Researcher: What are the target and the starting design, and how do they sit together?

The target is a bacterial DUF6883 domain-containing protein, possibly just one domain of it: MKLPAAERAVIESAKIRDYLLSTSHPVGRFKAPFFASLGYTSANWHRLEADLRDLAISGDTEPGHDSPYGQKYEIRGTLKSPSGKLAEVVTIWIILFGGDVPQFVTAFPGETT

The binder is a 124-residue nanobody, numbered sequentially along its chain: EVQLVESGGGLVRAGGSLRLSCAASLRTLSSGNFAVGWFRQDPGKEREFVAAILWSGGVTSYPDSVKGRFTISKDNARNAVYLQMNNLKPEDTAVYYCAVLKYLSFDKYLYDYWGQGTQVTVSS

In silico complex, binder last:
């Protein structure tokens, strides 16, 4: 199935610039080297945002575990990164109770075979 | 199922030390990277990050407010995480929570696994 209303998904720029790509974020720093190895930088952060939106639109998902805040969705997909590398990622989205638009929560490396 | 139980809180005078323990059932976690961390919360405020340790490699992370005074460590054999708190100050008074950061995220919408909390009170 597809993420409901994926074309209207919200991605806060701070989650890209100040978390996923930040080497100073308390836990984002554990992920930033992964994205940097793919060619994502603070200078081209829009590319990561666009690639995550493309995964949200094209990817298959299942409803995740319940949350007191809304319905979570997990999307696993392949990034065609700026470096030309292909990488598996998992993205987490939420549609808040009372809302109808997915919000980006986080992304992390997917498992390799 | 991840289960977390904190212990080791209490009342201590400024300059003193406490060691918090977190017993965790981690065997049901997926094979992804995760961290175990400590957070604290004053009444009426949001939870504050205190320390984290990456489970697979043992890399640690601390905010400047506790760096040099607090040390996070783990014991793989006991599935336990510890927070050694030295040179305690009255502003360290809070409820301390152990948490599993399954997605390496602080996002409130993830509802990461949390313990019940243990009170630490530092008197002047």
């Amino acid at each position: 199935m597809k993420l409901p209303a994926a074309e209207r998904a919200v991605i806060e720029s701070a989650k890209i610039r100040d978390y996923l790509l930040s080497t100073s974020h308390p836990v984002g720093r554990f992920k930033a080297p992964f994205f940097a190895s793919l060619g994502y930088t603070s200078a081209n952060w829009h590319r990561l945002e666009a690639d995550l939106r493309d995964l949200a639109i094209s990817g298959d998902t299942e409803p995740g575990h319940d949350s007191p805040y809304g319905q979570k969705y997990e999307i696993r997909g392949t990034l065609k990164s700026p470096s030309g590398k292909l990488a598996e990622v998992v993205t987490i989205w939420i549609i808040l109770f009372g809302g109808d638009v997915p919000q980006f929560v986080t992304a992390f490396p997917g498992e390799t075979t | 199922e991840v289960q977390l139980v904190e212990s080791g809180g209490g009342l201590v005078r400024a300059g003193g030390s406490l060691r918090l323990s977190c017993a965790a059932s981690l065997r049901t976690l997926s094979s992804g990277n995760f961290a175990v961390g400590w957070f604290r919360q004053d009444p009426g405020k949001e939870r504050e990050f205190v320390a984290a340790i990456l489970w697979s490699g043992g890399v640690t992370s601390y905010p400047d407010s506790v760096k040099g005074r607090f040390t996070i460590s783990k014991d793989n054999a006991r599935n336990a995480v510890y927070l050694q708190m030295n040179n305690l100050k009255p502003e360290d008074t809070a409820v301390y929570y152990c948490a599993v950061l399954k997605y390496l995220s602080f996002d409130k919408y993830l509802y990461d696994y949390w313990g019940q909390g243990t009170q630490v009170t530092v008197s002047s």

Modeller: The starting design has no reliable placement on the target, so its contacts are unknown. Every structure here is computed, and every verdict on binding comes from a prediction about the interface, not a measurement. Each mutant is built on and compared with the best design so far, the incumbent.

Researcher: Will the binder replacements S61D in CDR2 and L104N in CDR3 let it engage the target more strongly?

Modeller: No, less strongly, by prediction. Both add polarity, but with neither design firmly placed, contacts offer no explanation.

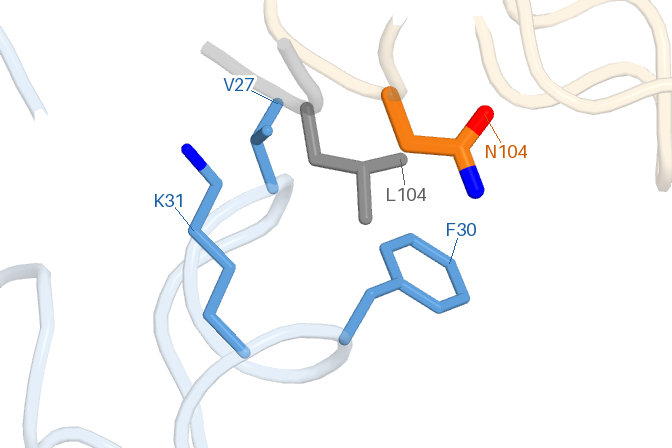
L104N near target V27, F30 and K31, with the old side chain gray, the new one orange and target residues blue. Throughout, dashed lines are the polar contacts of just the one model drawn; some don't hold up in repeat predictions, and the text doesn't count them.

Researcher: Does S61W with F106Y, in CDR3, reduce the binder's predicted affinity?

Modeller: Yes, it seems to decrease. One replacement adds a bulky ring and the other a hydroxyl. The pose stays uncertain, and I can't say which matters.

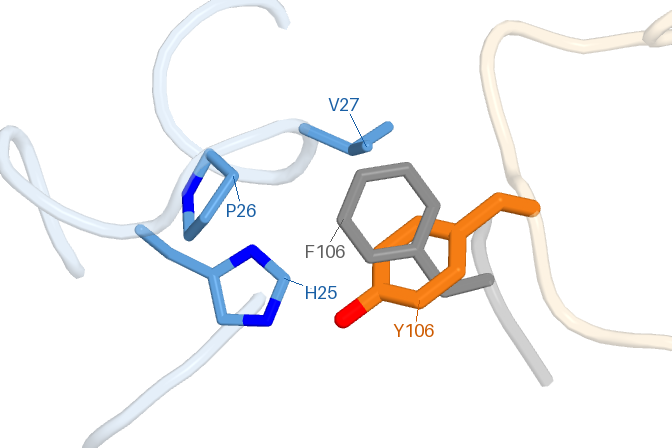
F106Y beside target H25, P26 and V27.

Researcher: Does Y103M with L110F, both in CDR3, represent an improvement in binding?

Modeller: No, a predicted regression. The loop loses one aromatic ring and gains another, with no dependable structure to interpret.

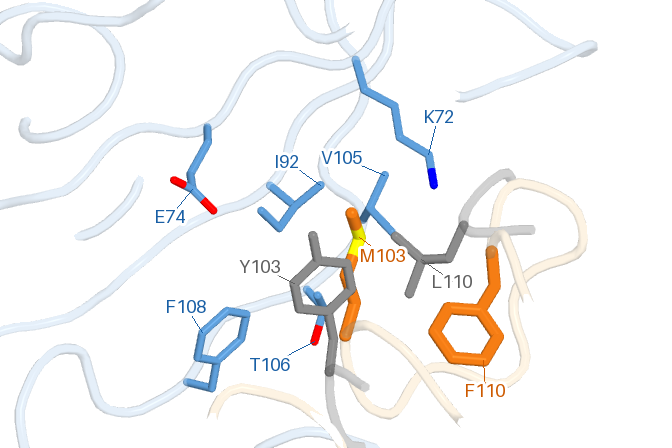
Y103M and L110F with target K72, I92, V105 and F108.

Researcher: Would a CDR3 mutant with L104F and D107E bind better or worse than the incumbent?

Modeller: Worse, in the prediction. Both side chains grow while staying hydrophobic and acidic respectively. The binder remains unplaced, leaving the cause open.

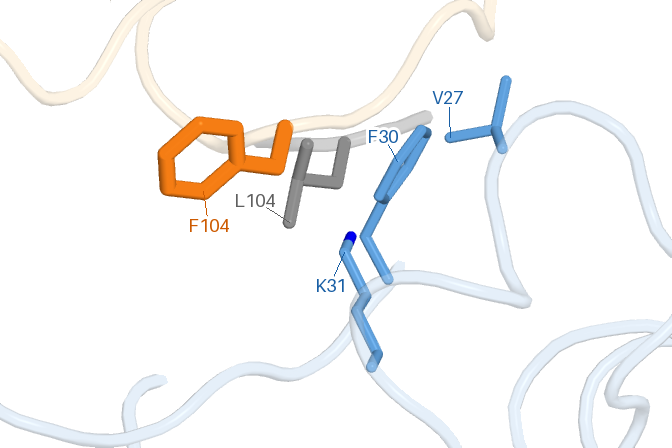
L104F near target V27, F30 and K31.

Researcher: Will Y103H and Y111V, replacing two CDR3 tyrosines, strengthen engagement?

Modeller: No, it is expected to bind about as strongly, though a pose does emerge. Binder H103 makes a backbone hydrogen bond to target K31 and rests against I92 and F108, while binder V111 has no consistent partner. The starting design remains the incumbent.

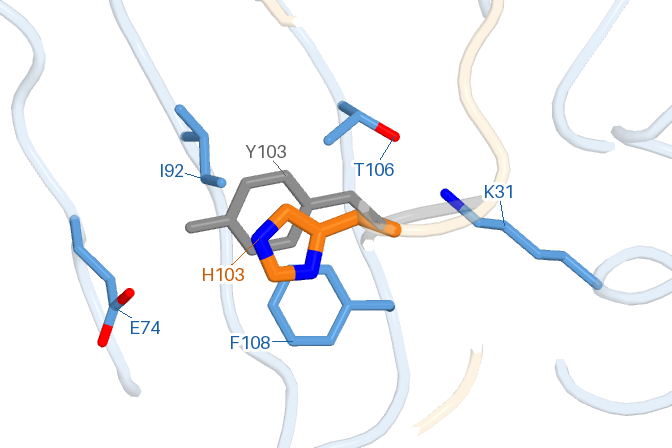
Y103H with target K31, I92, T106 and F108.

Researcher: Does L54T alone, in CDR2, reduce affinity?

Modeller: No, predicted affinity seems steady. The smaller, more polar threonine lies against target F30, but with no gain it isn't kept.

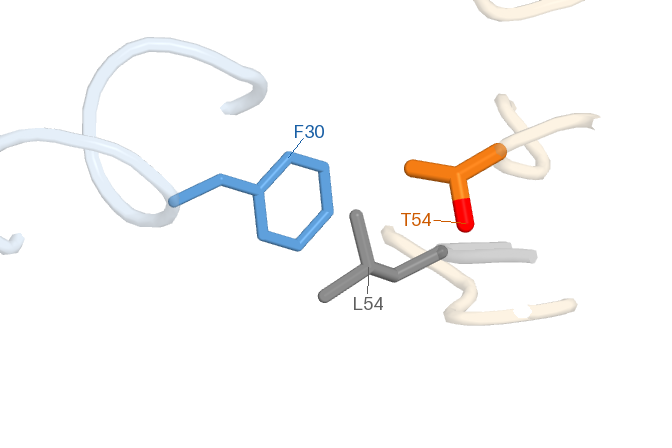
L54T beside target F30.

Researcher: Is V59L in CDR2, together with Y111Q, an improvement?

Modeller: Yes, a predicted improvement, and this mutant becomes the incumbent. Binder L59 meets target F30, while Q111 only grazes target K72. Leucine's extra reach may help it cover the phenyl ring, though the two replacements' effects can't be separated.

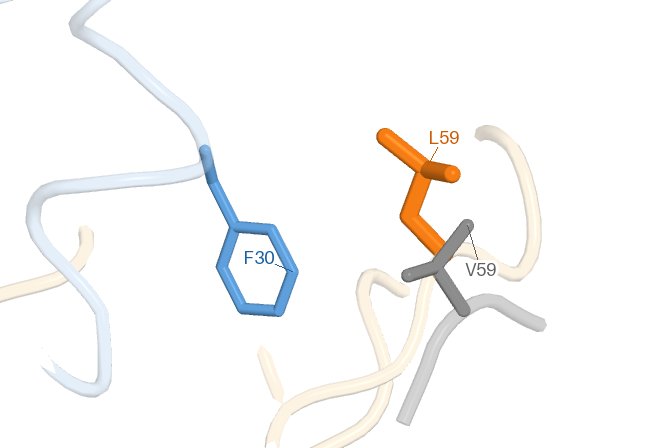
V59L beside target F30.

Researcher: Binder L104 now lies against target F30 and K31, with a backbone hydrogen bond to Y19. Would L104E bind better or worse?

Modeller: Far worse, by prediction, and the binder loses its defined position. Glutamate might seem a partner for K31, but leucine probably covers nonpolar surface on the F30 ring and the lysine's carbon chain. Shielding a charge from water there would be costly.

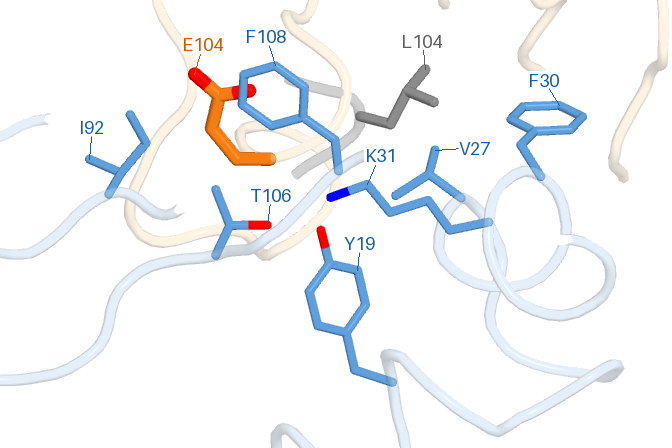
L104E overlaid on the earlier pose, with target Y19, V27, F30 and K31.

Researcher: Binder Y109 rests on target Y69, I94 and L96. Will Y109Q combined with L104E give stronger engagement?

Modeller: No, predicted binding is much weaker, with no trustworthy pose. L104E does that alone, so we learn only that glutamine at 109 doesn't rescue it.

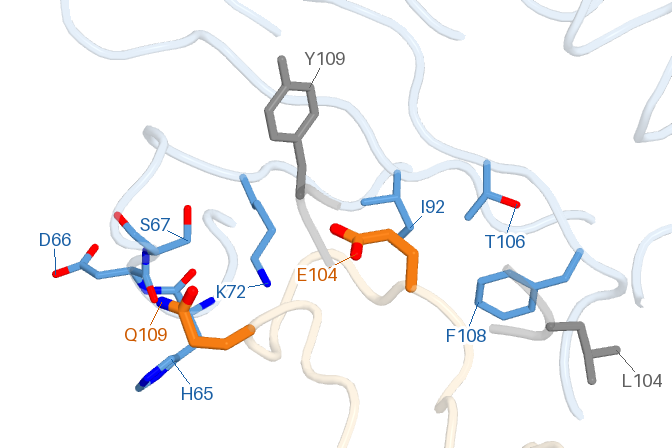
L104E and Y109Q overlaid on the earlier pose, with target D66, S67, K72 and F108.

Researcher: Binder G32, in CDR1, has no regular target contact. Does G32S reduce affinity when paired with L104S, at the leucine touching target F30 and K31?

Modeller: Yes, computed affinity falls sharply and the placement is lost. I suspect L104S, since serine offers little nonpolar surface, but it isn't isolated here.

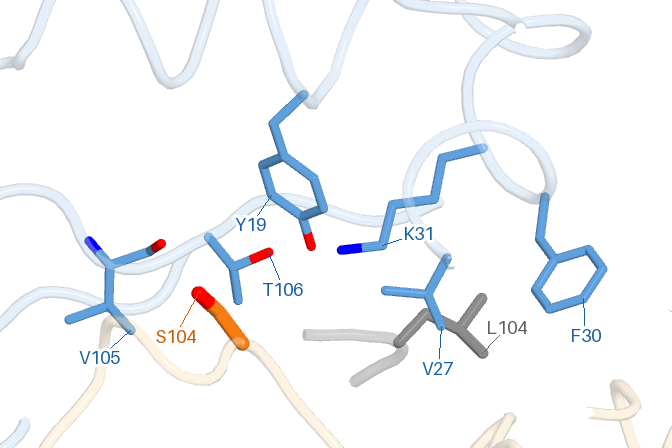
L104S overlaid on the earlier pose, with target Y19, V27, F30 and K31.

Researcher: Binder D107 forms a salt bridge with target K15, and both it and binder L110 touch target V105. Is D107E with L110G an improvement?

Modeller: No, a large predicted regression, without a settled pose. Glutamate keeps the charge but may hold it too far out. Glycine removes the side chain covering V105 and makes the loop more flexible. Either could be responsible.

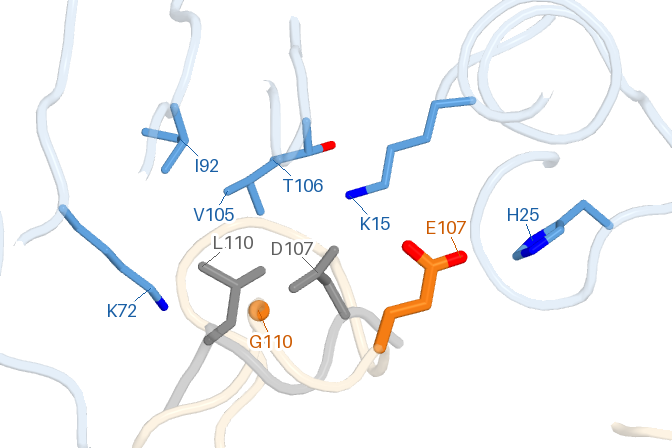
D107E and L110G with target K15, H25, V105 and T106.

Researcher: Binder S61 hydrogen-bonds to the backbone of target P26 and touches P26 and F30. Would S61D bind better or worse alongside D107L, at the partner of target K15?

Modeller: Much worse, in the model, which no longer places the binder reliably. Leucine cannot form the salt bridge, and aspartate lacks serine's hydrogen-donating hydroxyl. Both are plausible costs, but their shares are unknown.

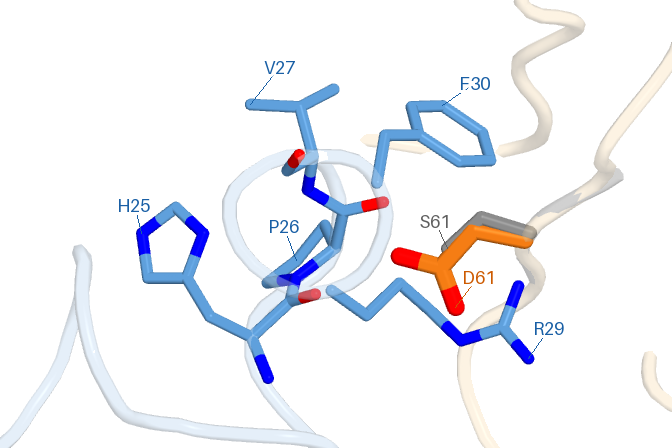
S61D overlaid on the earlier pose, with target P26, R29 and F30.

Researcher: Binder F106 sits against target H25, P26 and V27. Will F106L let it engage more strongly?

Modeller: Yes, more strongly by prediction, and F106L joins the incumbent. Leucine touches the same three residues, so the contacts alone don't explain the gain. A smaller, more flexible hydrophobic group may fit that target loop more comfortably.

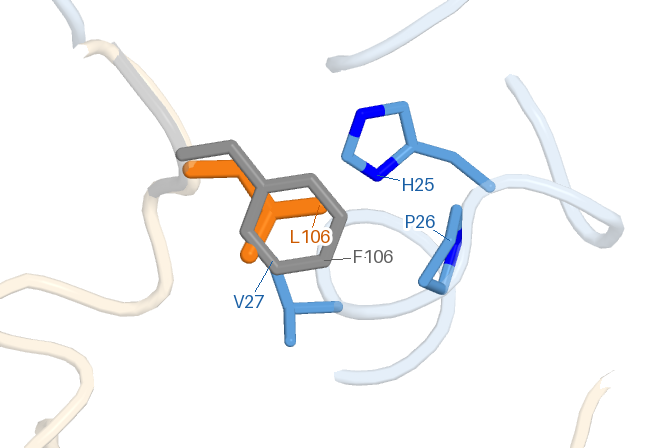
F106L beside target H25, P26 and V27.

Researcher: Binder Y109 still contacts target Y69, I94 and L96, and L110 contacts V105. Does Y109K with L110W reduce affinity?

Modeller: Yes, predicted affinity drops steeply and the pose becomes uncertain. Lysine brings a charge toward a hydrophobic patch, and tryptophan may be too large beside V105. Neither can be blamed individually.

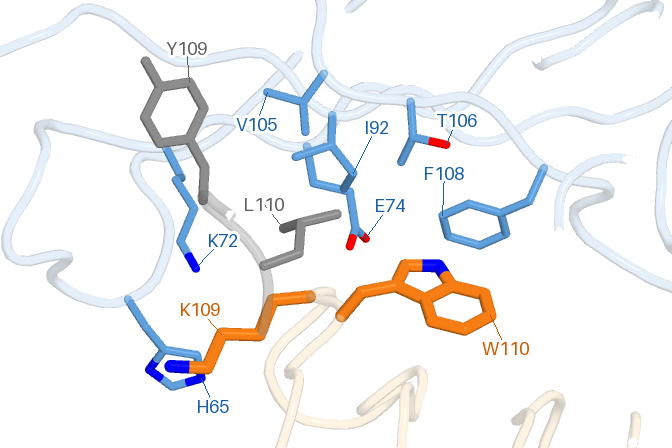
Y109K and L110W overlaid on the earlier pose, with target K72, I92, V105 and F108.

Researcher: Binder L54 touches target F30, and D112 in CDR3 just brushes target K72. Does L54T with D112N represent an improvement?

Modeller: Yes, a predicted improvement, and both are carried forward. T54 keeps the F30 contact, while N112 has no lasting partner. Elsewhere, binder Y103 shifts from target I92 to T106, binder D107 adds packing against target K15, and binder Q111 reaches target P68. Binder L106 leaves target V27, and binder T60 loses a backbone hydrogen bond to target R29.

The gain may come from this resettling. L54T made little difference on the starting design, but that background differs, so D112N can't simply take the credit.

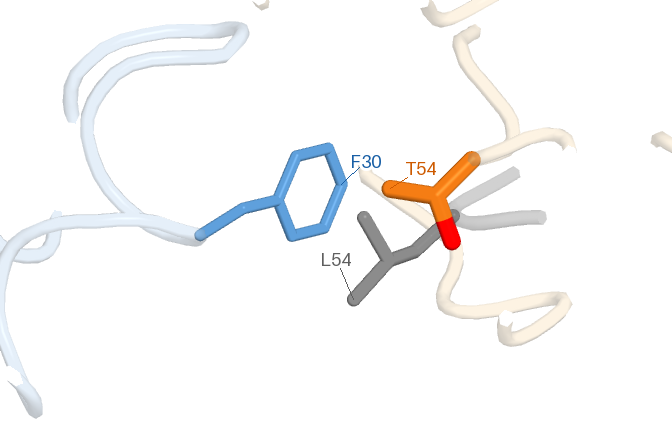
L54T beside target F30.

Researcher: Binder L104 now touches target K31 and keeps its backbone bond to Y19. Would L104I bind better or worse?

Modeller: Far worse, according to the prediction, with no dependable placement. Isoleucine is as large and hydrophobic as leucine but branches closer to the backbone, which this version of the loop may not accommodate.

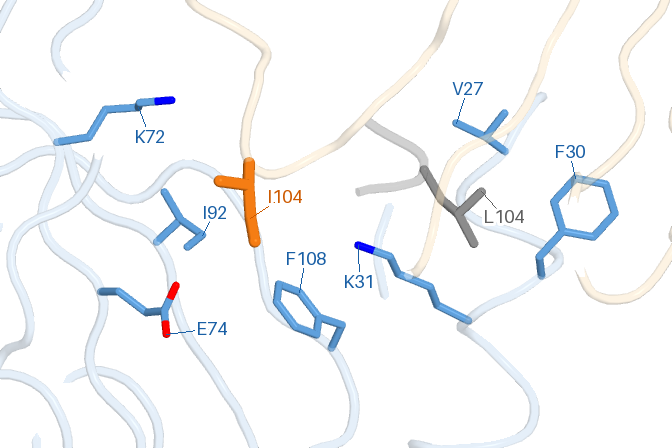
L104I overlaid on the earlier pose, with target V27, F30, K31 and F108.

Researcher: Will L104I give stronger engagement together with Y109S, replacing the tyrosine that lies on target Y69, I94 and L96?

Modeller: Yes, predicted binding is stronger, and the pair enters the incumbent. Binder I104 keeps the backbone bond to target Y19 and touches V27, F30 and K31. Binder S109 retains only target I94 from the tyrosine's patch, but gains a backbone hydrogen bond to S67. Binder Y103 regains target I92, and binder L106 trades target H25 for V27.

So Y109S turns a damaging replacement into part of a favorable pair, perhaps because removing the ring lets CDR3 settle around isoleucine. How Y109S would fare alone is unknown.

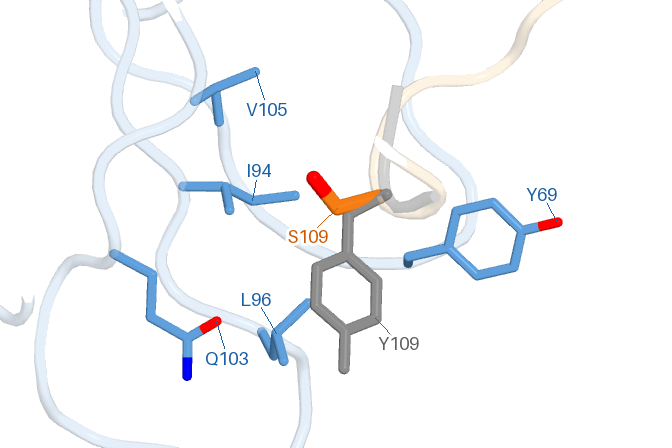
Y109S with target Y69, I94 and L96.

Researcher: Binder L106 now contacts target P26 and V27, and binder G32 still has no regular partner. Does G32S with L106M reduce affinity?

Modeller: No, predicted affinity seems steady, and the incumbent stays. Methionine keeps both contacts and S32 makes no stable ones. This apparent tolerance of G32S supports suspecting L104S in their earlier pairing.

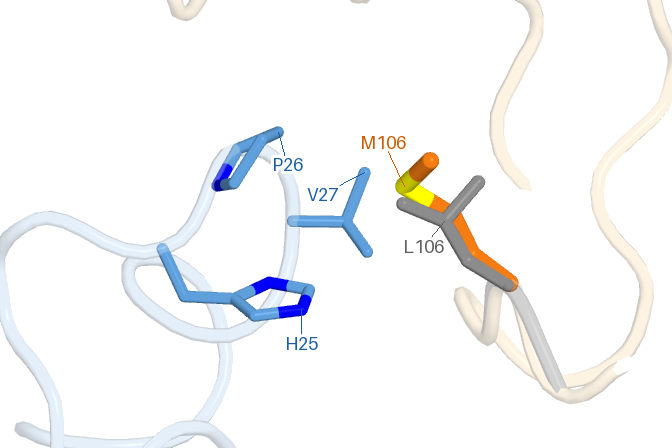
L106M beside target H25, P26 and V27.

Researcher: Which design is best overall?

Modeller: The one carrying L54T, V59L, L104I, F106L, Y109S, Y111Q and D112N. It has a well-defined modelled interface and is predicted to bind far better than the start.

Its sequence is: EVQLVESGGGLVRAGGSLRLSCAASLRTLSSGNFAVGWFRQDPGKEREFVAAITWSGGLTSYPDSVKGRFTISKDNARNAVYLQMNNLKPEDTAVYYCAVLKYISLDKSLQNYWGQGTQVTVSS

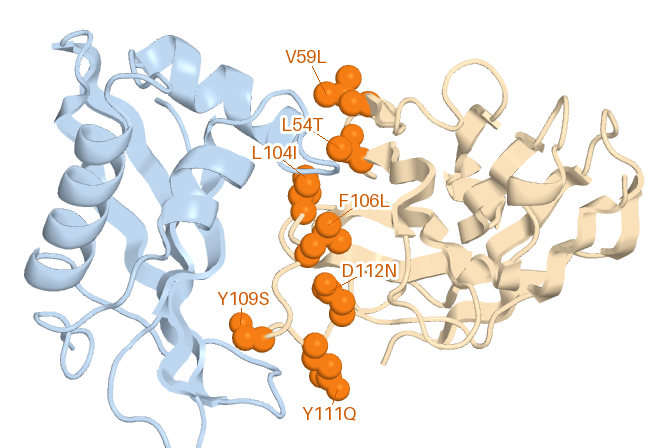
The final complex, with the target pale blue, the binder pale orange and side chains that differ from the start as orange spheres.

Researcher: What does this target want from a binder?

Modeller: The predictions favor nonpolar cover over target P26, V27 and F30. Binder A52, T54 and L59 gather around F30, and framework F49 meets P26. Binder S61 adds a hydrogen bond to the P26 backbone, and both mutants replacing that small hydroxyl side chain with aspartate fare worse, as does the one with tryptophan, though each carries a second replacement.

In CDR3, the favored side chains are aliphatic at 104 and 106, with leucine preferred over phenylalanine at 106 and methionine apparently tolerated. Binder Y103 lays its ring across target I92, T106 and F108, and positions 103 and 104 make backbone hydrogen bonds to target K31 and Y19. A short acid at binder 107 pairs with target K15, and leucine at 110 covers target V105.

The clearest things to avoid are glutamate at 104, and isoleucine there while tyrosine remains at 109; the predictions favor I104 together with the small S109. Replacing D107 or L110 also looks risky, although that evidence comes only from double mutants.